Biochemist: The target is an SRPBCC domain-containing protein from an unclassified Microbacterium.

Target sequence: MADNVARADIDVEASPEKVWDIITTHASDVNFGAAVESDWTPGSPIVWRGEWNGKSFEDRGEIIEVERPRRLVLTHYSPMSGAEDTPENRHRLTYELSERDSGTHIEFTQDGNASESARAESEKNWRQHLAAVKEQAES

Starting nanobody, numbered sequentially along the chain: QVQLVESGGGLVQPGGRLRLSCAASGFTGQPFAYQWYRQSPGTERELVAAIRILFVIKDYGDSVKGRFTISRDNAKTTVYLEMNSLKPEDTATYYCSATYRSTTYWGRGTQVTVSS

Computed backbone of the complex, before any changes:
């Protein structure tokens, strides 16, 4: 099994601080309807909640690094993946924000994809996530 | 106005294949998940396949696992159900649904009939 990394980036015409708040404080607005709960403190949990097939589900992770407004690192695990919740089975998610003229460049990665096909599919979905962040930040 | 429109249903012989499509429109953002359900007369609606979008998690009903595949078009809001090795017991009305925020939206269904 290869460790495949999904990568996405986007340019946003808004300040890094505004983009950061969209990604963190307003995370529930850009995660496709999943409710996102965290205090955004290193070592603290993050939870994604929603309903699927009439039942509640709960993905979980940990906040690893928070360097507002430049860098956010967290992990993700879903019990629905079928894998055990071990550090090796968690995805590591990384946001890097940098200034570009009057805006922000976002670089995003997710590791731990089980195959090239899974990596490519994840990459497409993260591009849509970044597009939602852009739309929210520029509106 | 959110709309989900299924297509691709029809009559097919046992062992055959079909691809169902679900065109989604009217969402102001991306749904959390899409599902295919089916229902035969006199039975309860049952889950056939589901896909969570952001983390790409797929699930299937036991009776279709290994024969059916759910997928989504990147550039379009279209969800597919590839059905292979079809059996008479797969005969049903197939419904597309989408979960957006806390609300589930339903299509009107498309008929699949598998018979000799």
């Amino acid at each position: 099994m290869a460790d495949n990394v999904a990568r996405a980036d986007i340019d946003v015409e808004a300040s890094p601080e505004k983009v950061w708040d969209i990604i963190t404080t307003h995370a529930s607005d850009v995660n496709f309807g999943a409710a996102v709960e965290s205090d955004w403190t290193p070592g603290s949990p993050i939870v994604w909640r929603g309903e699927w097939n009439g039942k509640s589900f709960e993905d979980r992770g940990e906040i690893i690094e928070v360097e507002r407004p430049r860098r956010l690192v967290l992990t993700h695990y879903s019990p629905m993946s079928g894998a055990e919740d071990t550090p090796e089975n968690r995805h590591r998610l990384t946001y890097e924000l940098s200034e570009r003229d009057s805006g922000t460049h976002i670089e995003f990665t997710q590791d731990g994809n089980a195959s090239e096909s899974a990596r490519a599919e994840s990459e497409k979905n993260w591009r849509q996530h970044l597009a939602a962040v852009k739309e929210q930040a520029e509106s | 106005q959110v709309q989900l429109v299924e297509s691709g249903g029809g009559l097919v012989q046992p062992g055959g294949r079909l691809r169902l499509s679900c065109a989604a429109s009217g969402f102001t953002g991306q749904p959390f998940a899409y599902q295919w359900y089916r229902q035969s007369p006199g039975t309860e609606r049952e889950l056939v396949a589901a896909i969570r979008i952001l983390f790409v998690i797929k699930d299937y009903g036991d009776s279709v696992k290994g024969r059916f595949t759910i997928s989504r078009d990147n550039a379009k809001t279209t969800v597919y159900l590839e059905m292979n090795s079809l059996k008479p017991e797969d005969t049903a009305t197939y419904y597309c649904s989408a979960t957006y925020r806390s609300t589930t939206y339903w299509g009107r269904g498309t008929q699949v009939t598998v018979s000799s």

Structural biologist: The structures and binding effects are computed rather than measured, so they may be mistaken.

Biochemist: The first step is I51P, in the binder's CDR2. What happens?

Structural biologist: Predicted binding is greatly reduced. I51 only grazes target W52 and E121, and with proline the complex cannot be modelled reliably. Proline restricts the backbone and lacks an amide hydrogen, so it may distort CDR2.

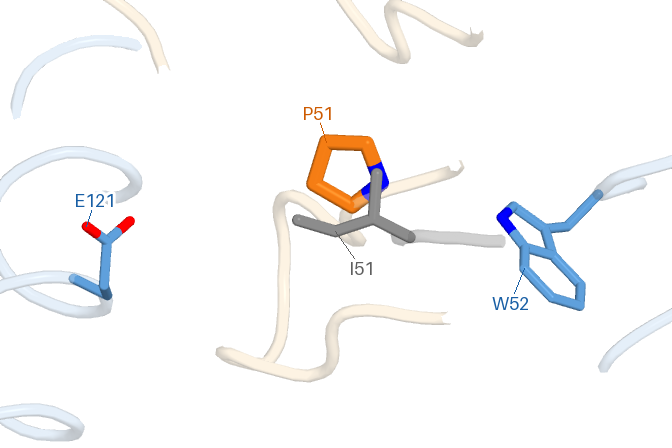
I51P beside target W52 and E121, with the old side chain gray, the new one orange and target residues blue. Here and below, any dashes link polar atoms that lie close in one sampled model; the text counts only contacts that most of the models share.

Biochemist: What about L54E, in the same loop?

Structural biologist: That is a far poorer predicted binder. Leucine rests against target N31, F32 and W126, while the glutamate version finds no convincing placement. Burying a charge among those aromatic rings is probably costly.

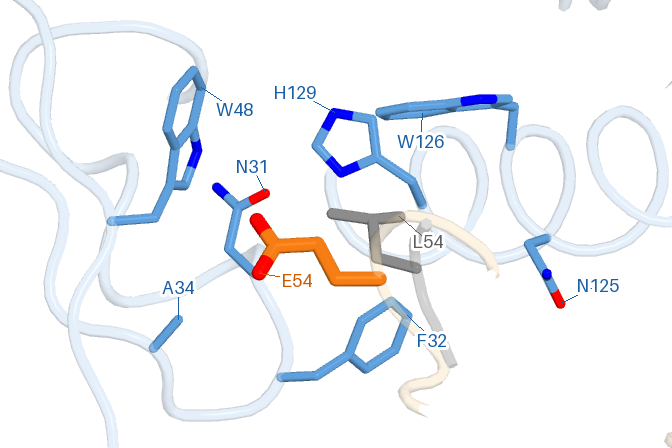
L54E with target N31, F32 and W126.

Biochemist: And V56K, two residues along?

Structural biologist: It is expected to reduce affinity. Valine touches target E121, so lysine might seem a natural partner, but no dependable binding geometry emerges. The longer side chain may lack room.

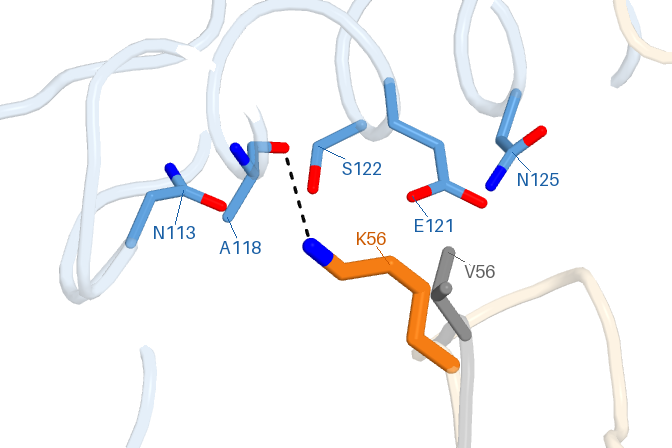
V56K near target E121, S122 and N125.

Biochemist: Between those positions, what does F55M do?

Structural biologist: Predicted binding is essentially unchanged, so the parent stays. Like phenylalanine, methionine meets target W48, H76, L93 and W126, although binder R52 loses target F57 and binder L54 loses target W126. A flexible hydrophobic chain can apparently stand in for the ring.

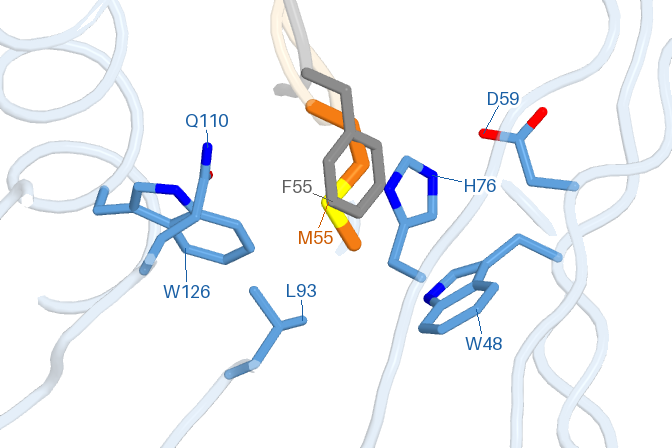
F55M among target W48, H76, L93 and W126.

Biochemist: Back at position 56, how does V56G fare?

Structural biologist: Expected affinity stays about level. Glycine gives up valine's contact with target E121 and just brushes N125, while binder L54 gains target H129. The valine side chain seems dispensable.

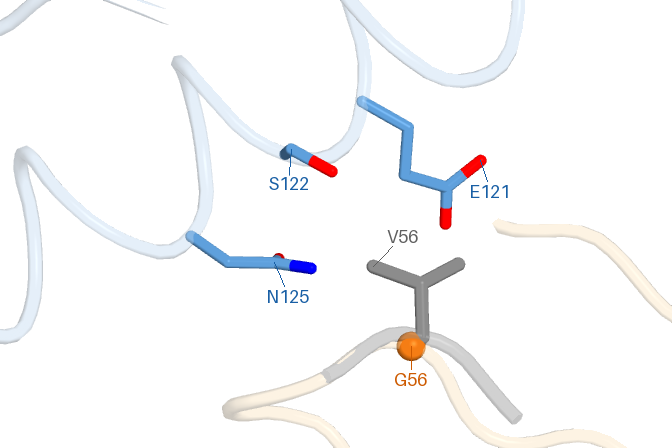
V56G beside target E121, S122 and N125.

Biochemist: What comes of D59Q, further along the binder's CDR2?

Structural biologist: Predicted binding is improved, and this becomes the parent. Aspartate has no consistent partner on the target, whereas glutamine lies against target W52. Its extra methylene plausibly supplies the reach.

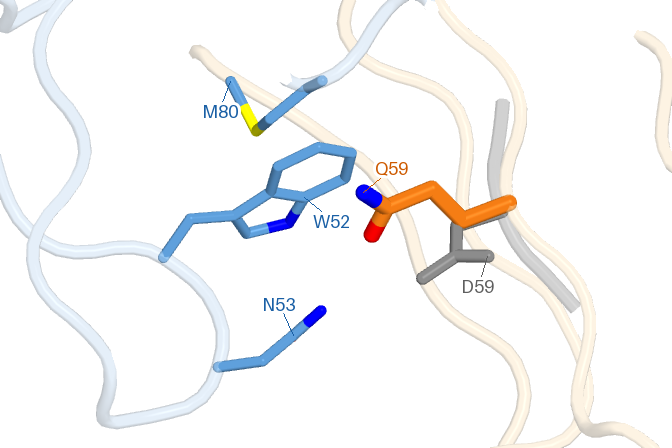
D59Q with target W52, N53 and M80.

Biochemist: And A50R, at the start of CDR2?

Structural biologist: It is a poorer predicted binder than the new parent. Both residues touch target W52, and binder Q59 even adds target M80, so the contacts don't explain the decline.

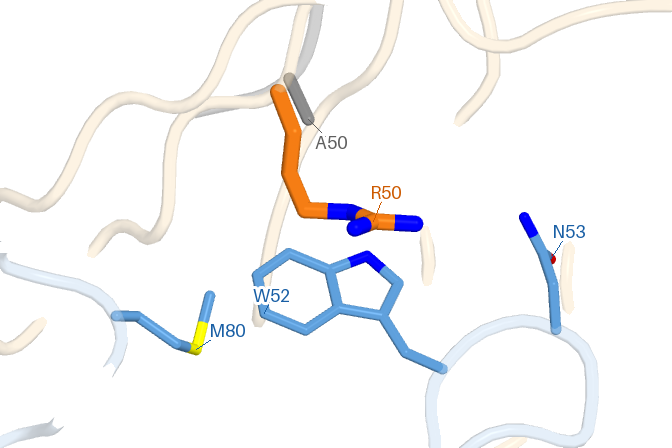
A50R near target W52, N53 and M80.

Biochemist: How does the swap F55Y turn out?

Structural biologist: Predicted binding is reduced. Tyrosine keeps target H76 and W126 but loses W48 and L93. Binder I53 and L54 also part from target F32 and N31, respectively. Since methionine is tolerated, I suspect the polar hydroxyl fits badly in this largely hydrophobic pocket.

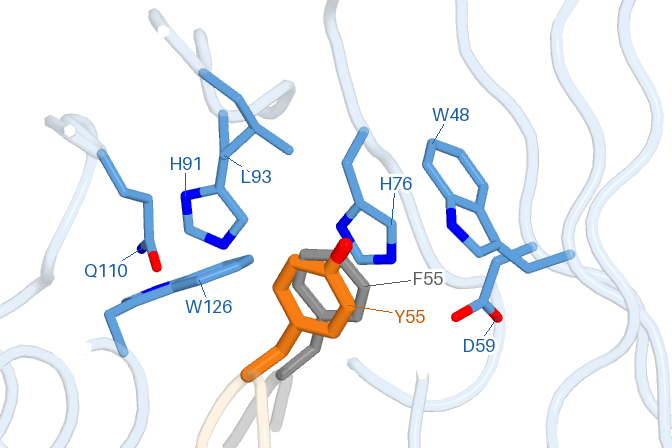
F55Y among target W48, H76, L93 and W126.

Biochemist: What about I53F, also in CDR2?

Structural biologist: There is little change in predicted binding, and isoleucine stays. Phenylalanine leans on target N125, giving up isoleucine's backbone hydrogen bond to it and the contact with target F32. Binder R72 also loses its bond to N125, but the backbone of binder L54 gains one, perhaps compensating.

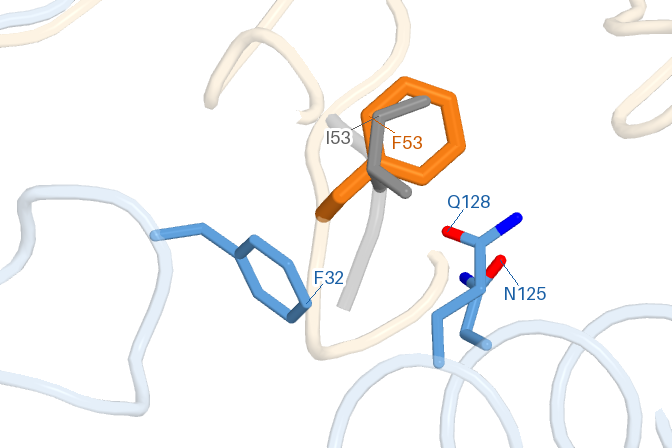
I53F with target F32, N125 and Q128.

Biochemist: Over in CDR1, what does the binder's F32M do?

Structural biologist: It is expected to enhance affinity, and joins D59Q in the parent. Phenylalanine touches target W52 and F57; methionine keeps F57 and trades W52 for the target loop residues G33 and A34. CDR2 adjusts too: binder L54 exchanges target N31 and W126 for W48, and binder I57 picks up target W52. The flexible chain may let both loops settle more comfortably.

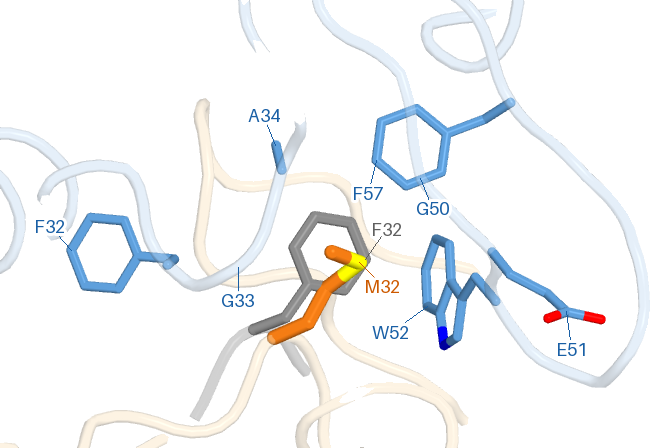
Binder F32M beside target G33, A34, W52 and F57.

Biochemist: And L54V, back in CDR2?

Structural biologist: That makes a poorer predicted binder. Leucine now spans target F32 and W48, but valine reaches only F32. The salt bridge from binder K58 to target E121 also disappears, despite gains elsewhere. Together with L54E, this suggests the position needs both length and hydrophobicity.

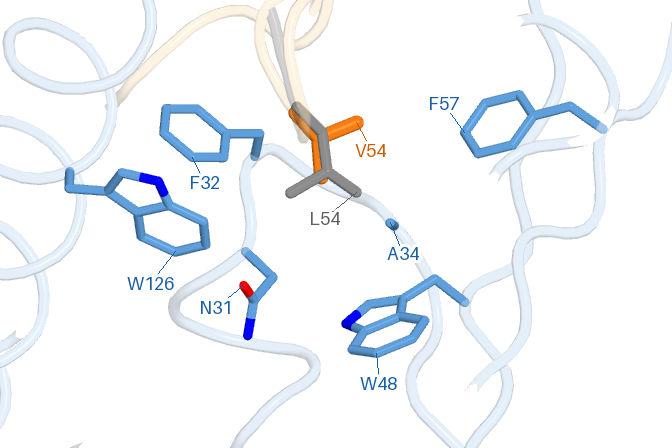
L54V near target F32 and W48.

Biochemist: What happens with I51Y?

Structural biologist: This is a better predicted binder, so the swap is carried forward. Where isoleucine hardly reaches the target, tyrosine lies along target E121 and hydrogen-bonds to both E121 and N125. Binder V56 also gains target S122. A ring tipped with a hydroxyl seems well suited to this polar helix face.

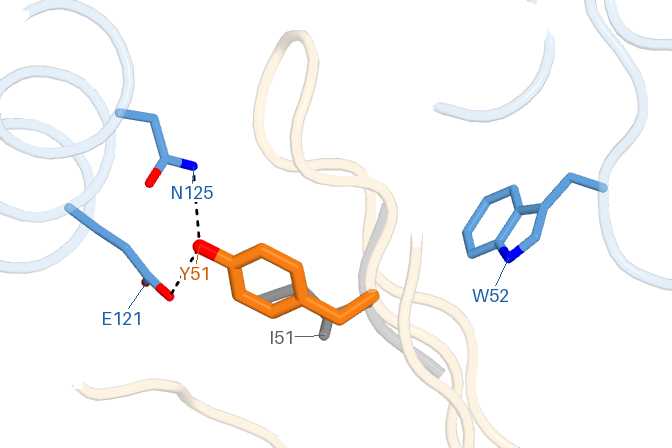
I51Y with target W52, E121 and N125.

Biochemist: Next door, how does R52F fare?

Structural biologist: The swap is expected to reduce affinity. Phenylalanine keeps arginine's contacts with target W52 and F57 and adds M80, but cannot form its salt bridge to target D59. That loss is a likely cause, though the packing also shifts: target W52 trades binder A33, A50 and I57 for Q35 and T99.

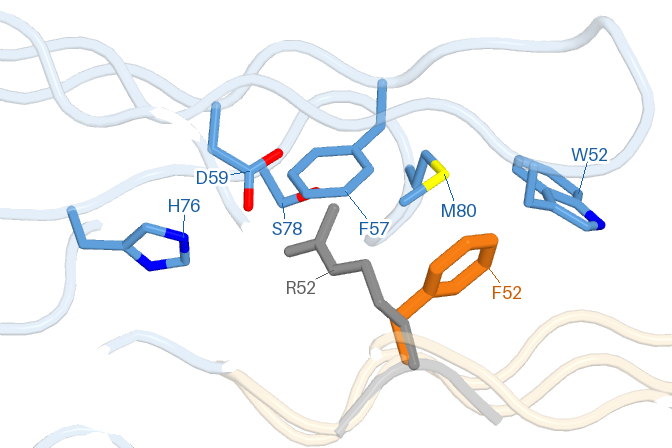
Binder R52F among target W52, F57, D59 and M80.

Biochemist: And I53W?

Structural biologist: Predicted binding is sharply reduced. Tryptophan still touches target F32 and N125, adds Q128, and hydrogen-bonds to N125 and Q128, so its own contacts don't explain this. However, binder L54 shifts from target F32 and W48 to N125 and W126, and binder I57 loses target W52. The bulky indole may displace its neighbours more than phenylalanine does.

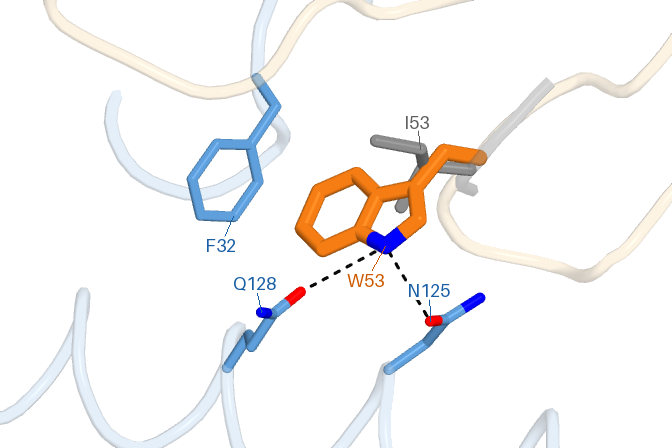
I53W beside target F32, N125 and Q128.

Biochemist: What does Q59E do in the binder's CDR2?

Structural biologist: It leaves predicted binding about the same, and the parent keeps glutamine. A salt bridge to target K55 replaces the contact with target W52. Since glutamate is tolerated, the original aspartate probably suffers from short reach more than from its charge.

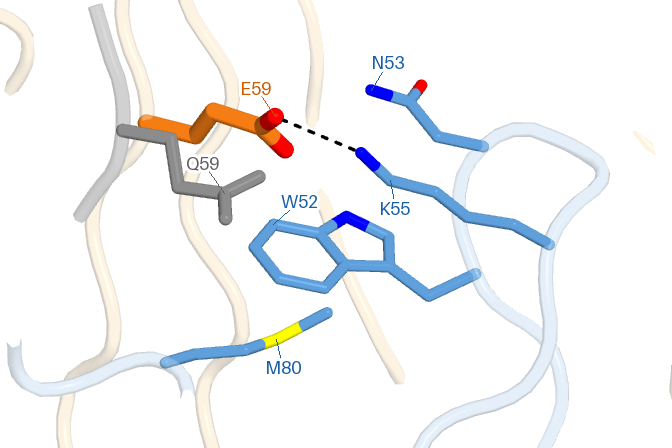
Q59E near target W52 and K55.

Biochemist: And P31M, in CDR1?

Structural biologist: Expected affinity hardly moves, so proline stays. Either residue only skims target F32. Binder Q30 gains contact with target V30 and hydrogen bonds to the backbone of target N31 and F32, with no evident benefit.

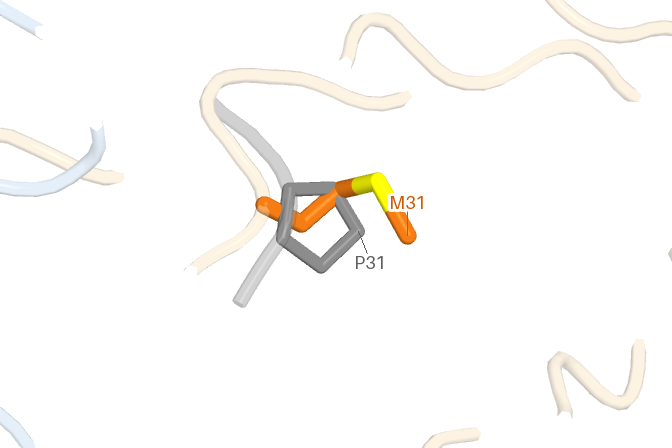
P31M, with no target residue close enough to be drawn.

Biochemist: Which design comes out best overall?

Structural biologist: The one carrying F32M, I51Y and D59Q. It is a far better predicted binder than the start, with a confidently modelled interface.

Final sequence: QVQLVESGGGLVQPGGRLRLSCAASGFTGQPMAYQWYRQSPGTERELVAAYRILFVIKQYGDSVKGRFTISRDNAKTTVYLEMNSLKPEDTATYYCSATYRSTTYWGRGTQVTVSS

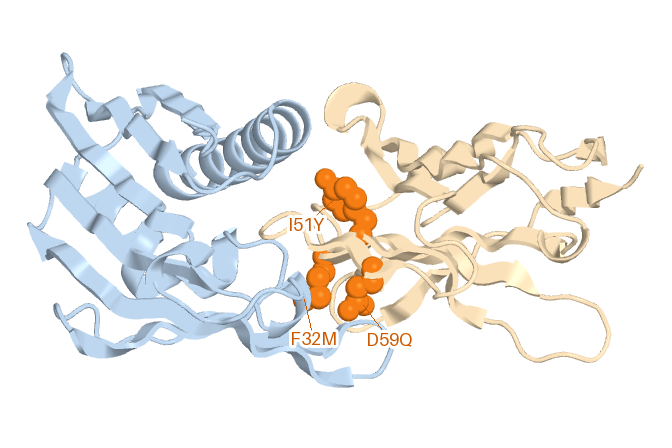
The final complex, with the target pale blue, the binder pale orange and the side chains changed by F32M, I51Y and D59Q as orange spheres.

Biochemist: So what does this target want from a binder?

Structural biologist: The predictions favor an interface carried by CDR2, with a hydrophobic centre: isoleucine or phenylalanine at binder position 53, leucine at 54 against target F32 and W48, and phenylalanine or methionine at 55 among target W48, H76, L93 and W126.

Around that centre, they favor tyrosine at 51 bonding to target E121 and N125, arginine at 52 pairing with target D59, and the reach of glutamine or glutamate at binder position 59. In CDR1, flexible methionine is preferred at 32. Binder K58 and the framework residues Y37, R72 and N74 add polar contacts, though no swap tests them.

They disfavor proline at 51, charge or a shorter chain at 54, a hydroxyl on the ring at 55, tryptophan at 53, and long, positive side chains at 50 or 56. Extra contacts alone are a poor guide, especially when they come at the expense of the hydrophobic centre or binder R52's salt bridge.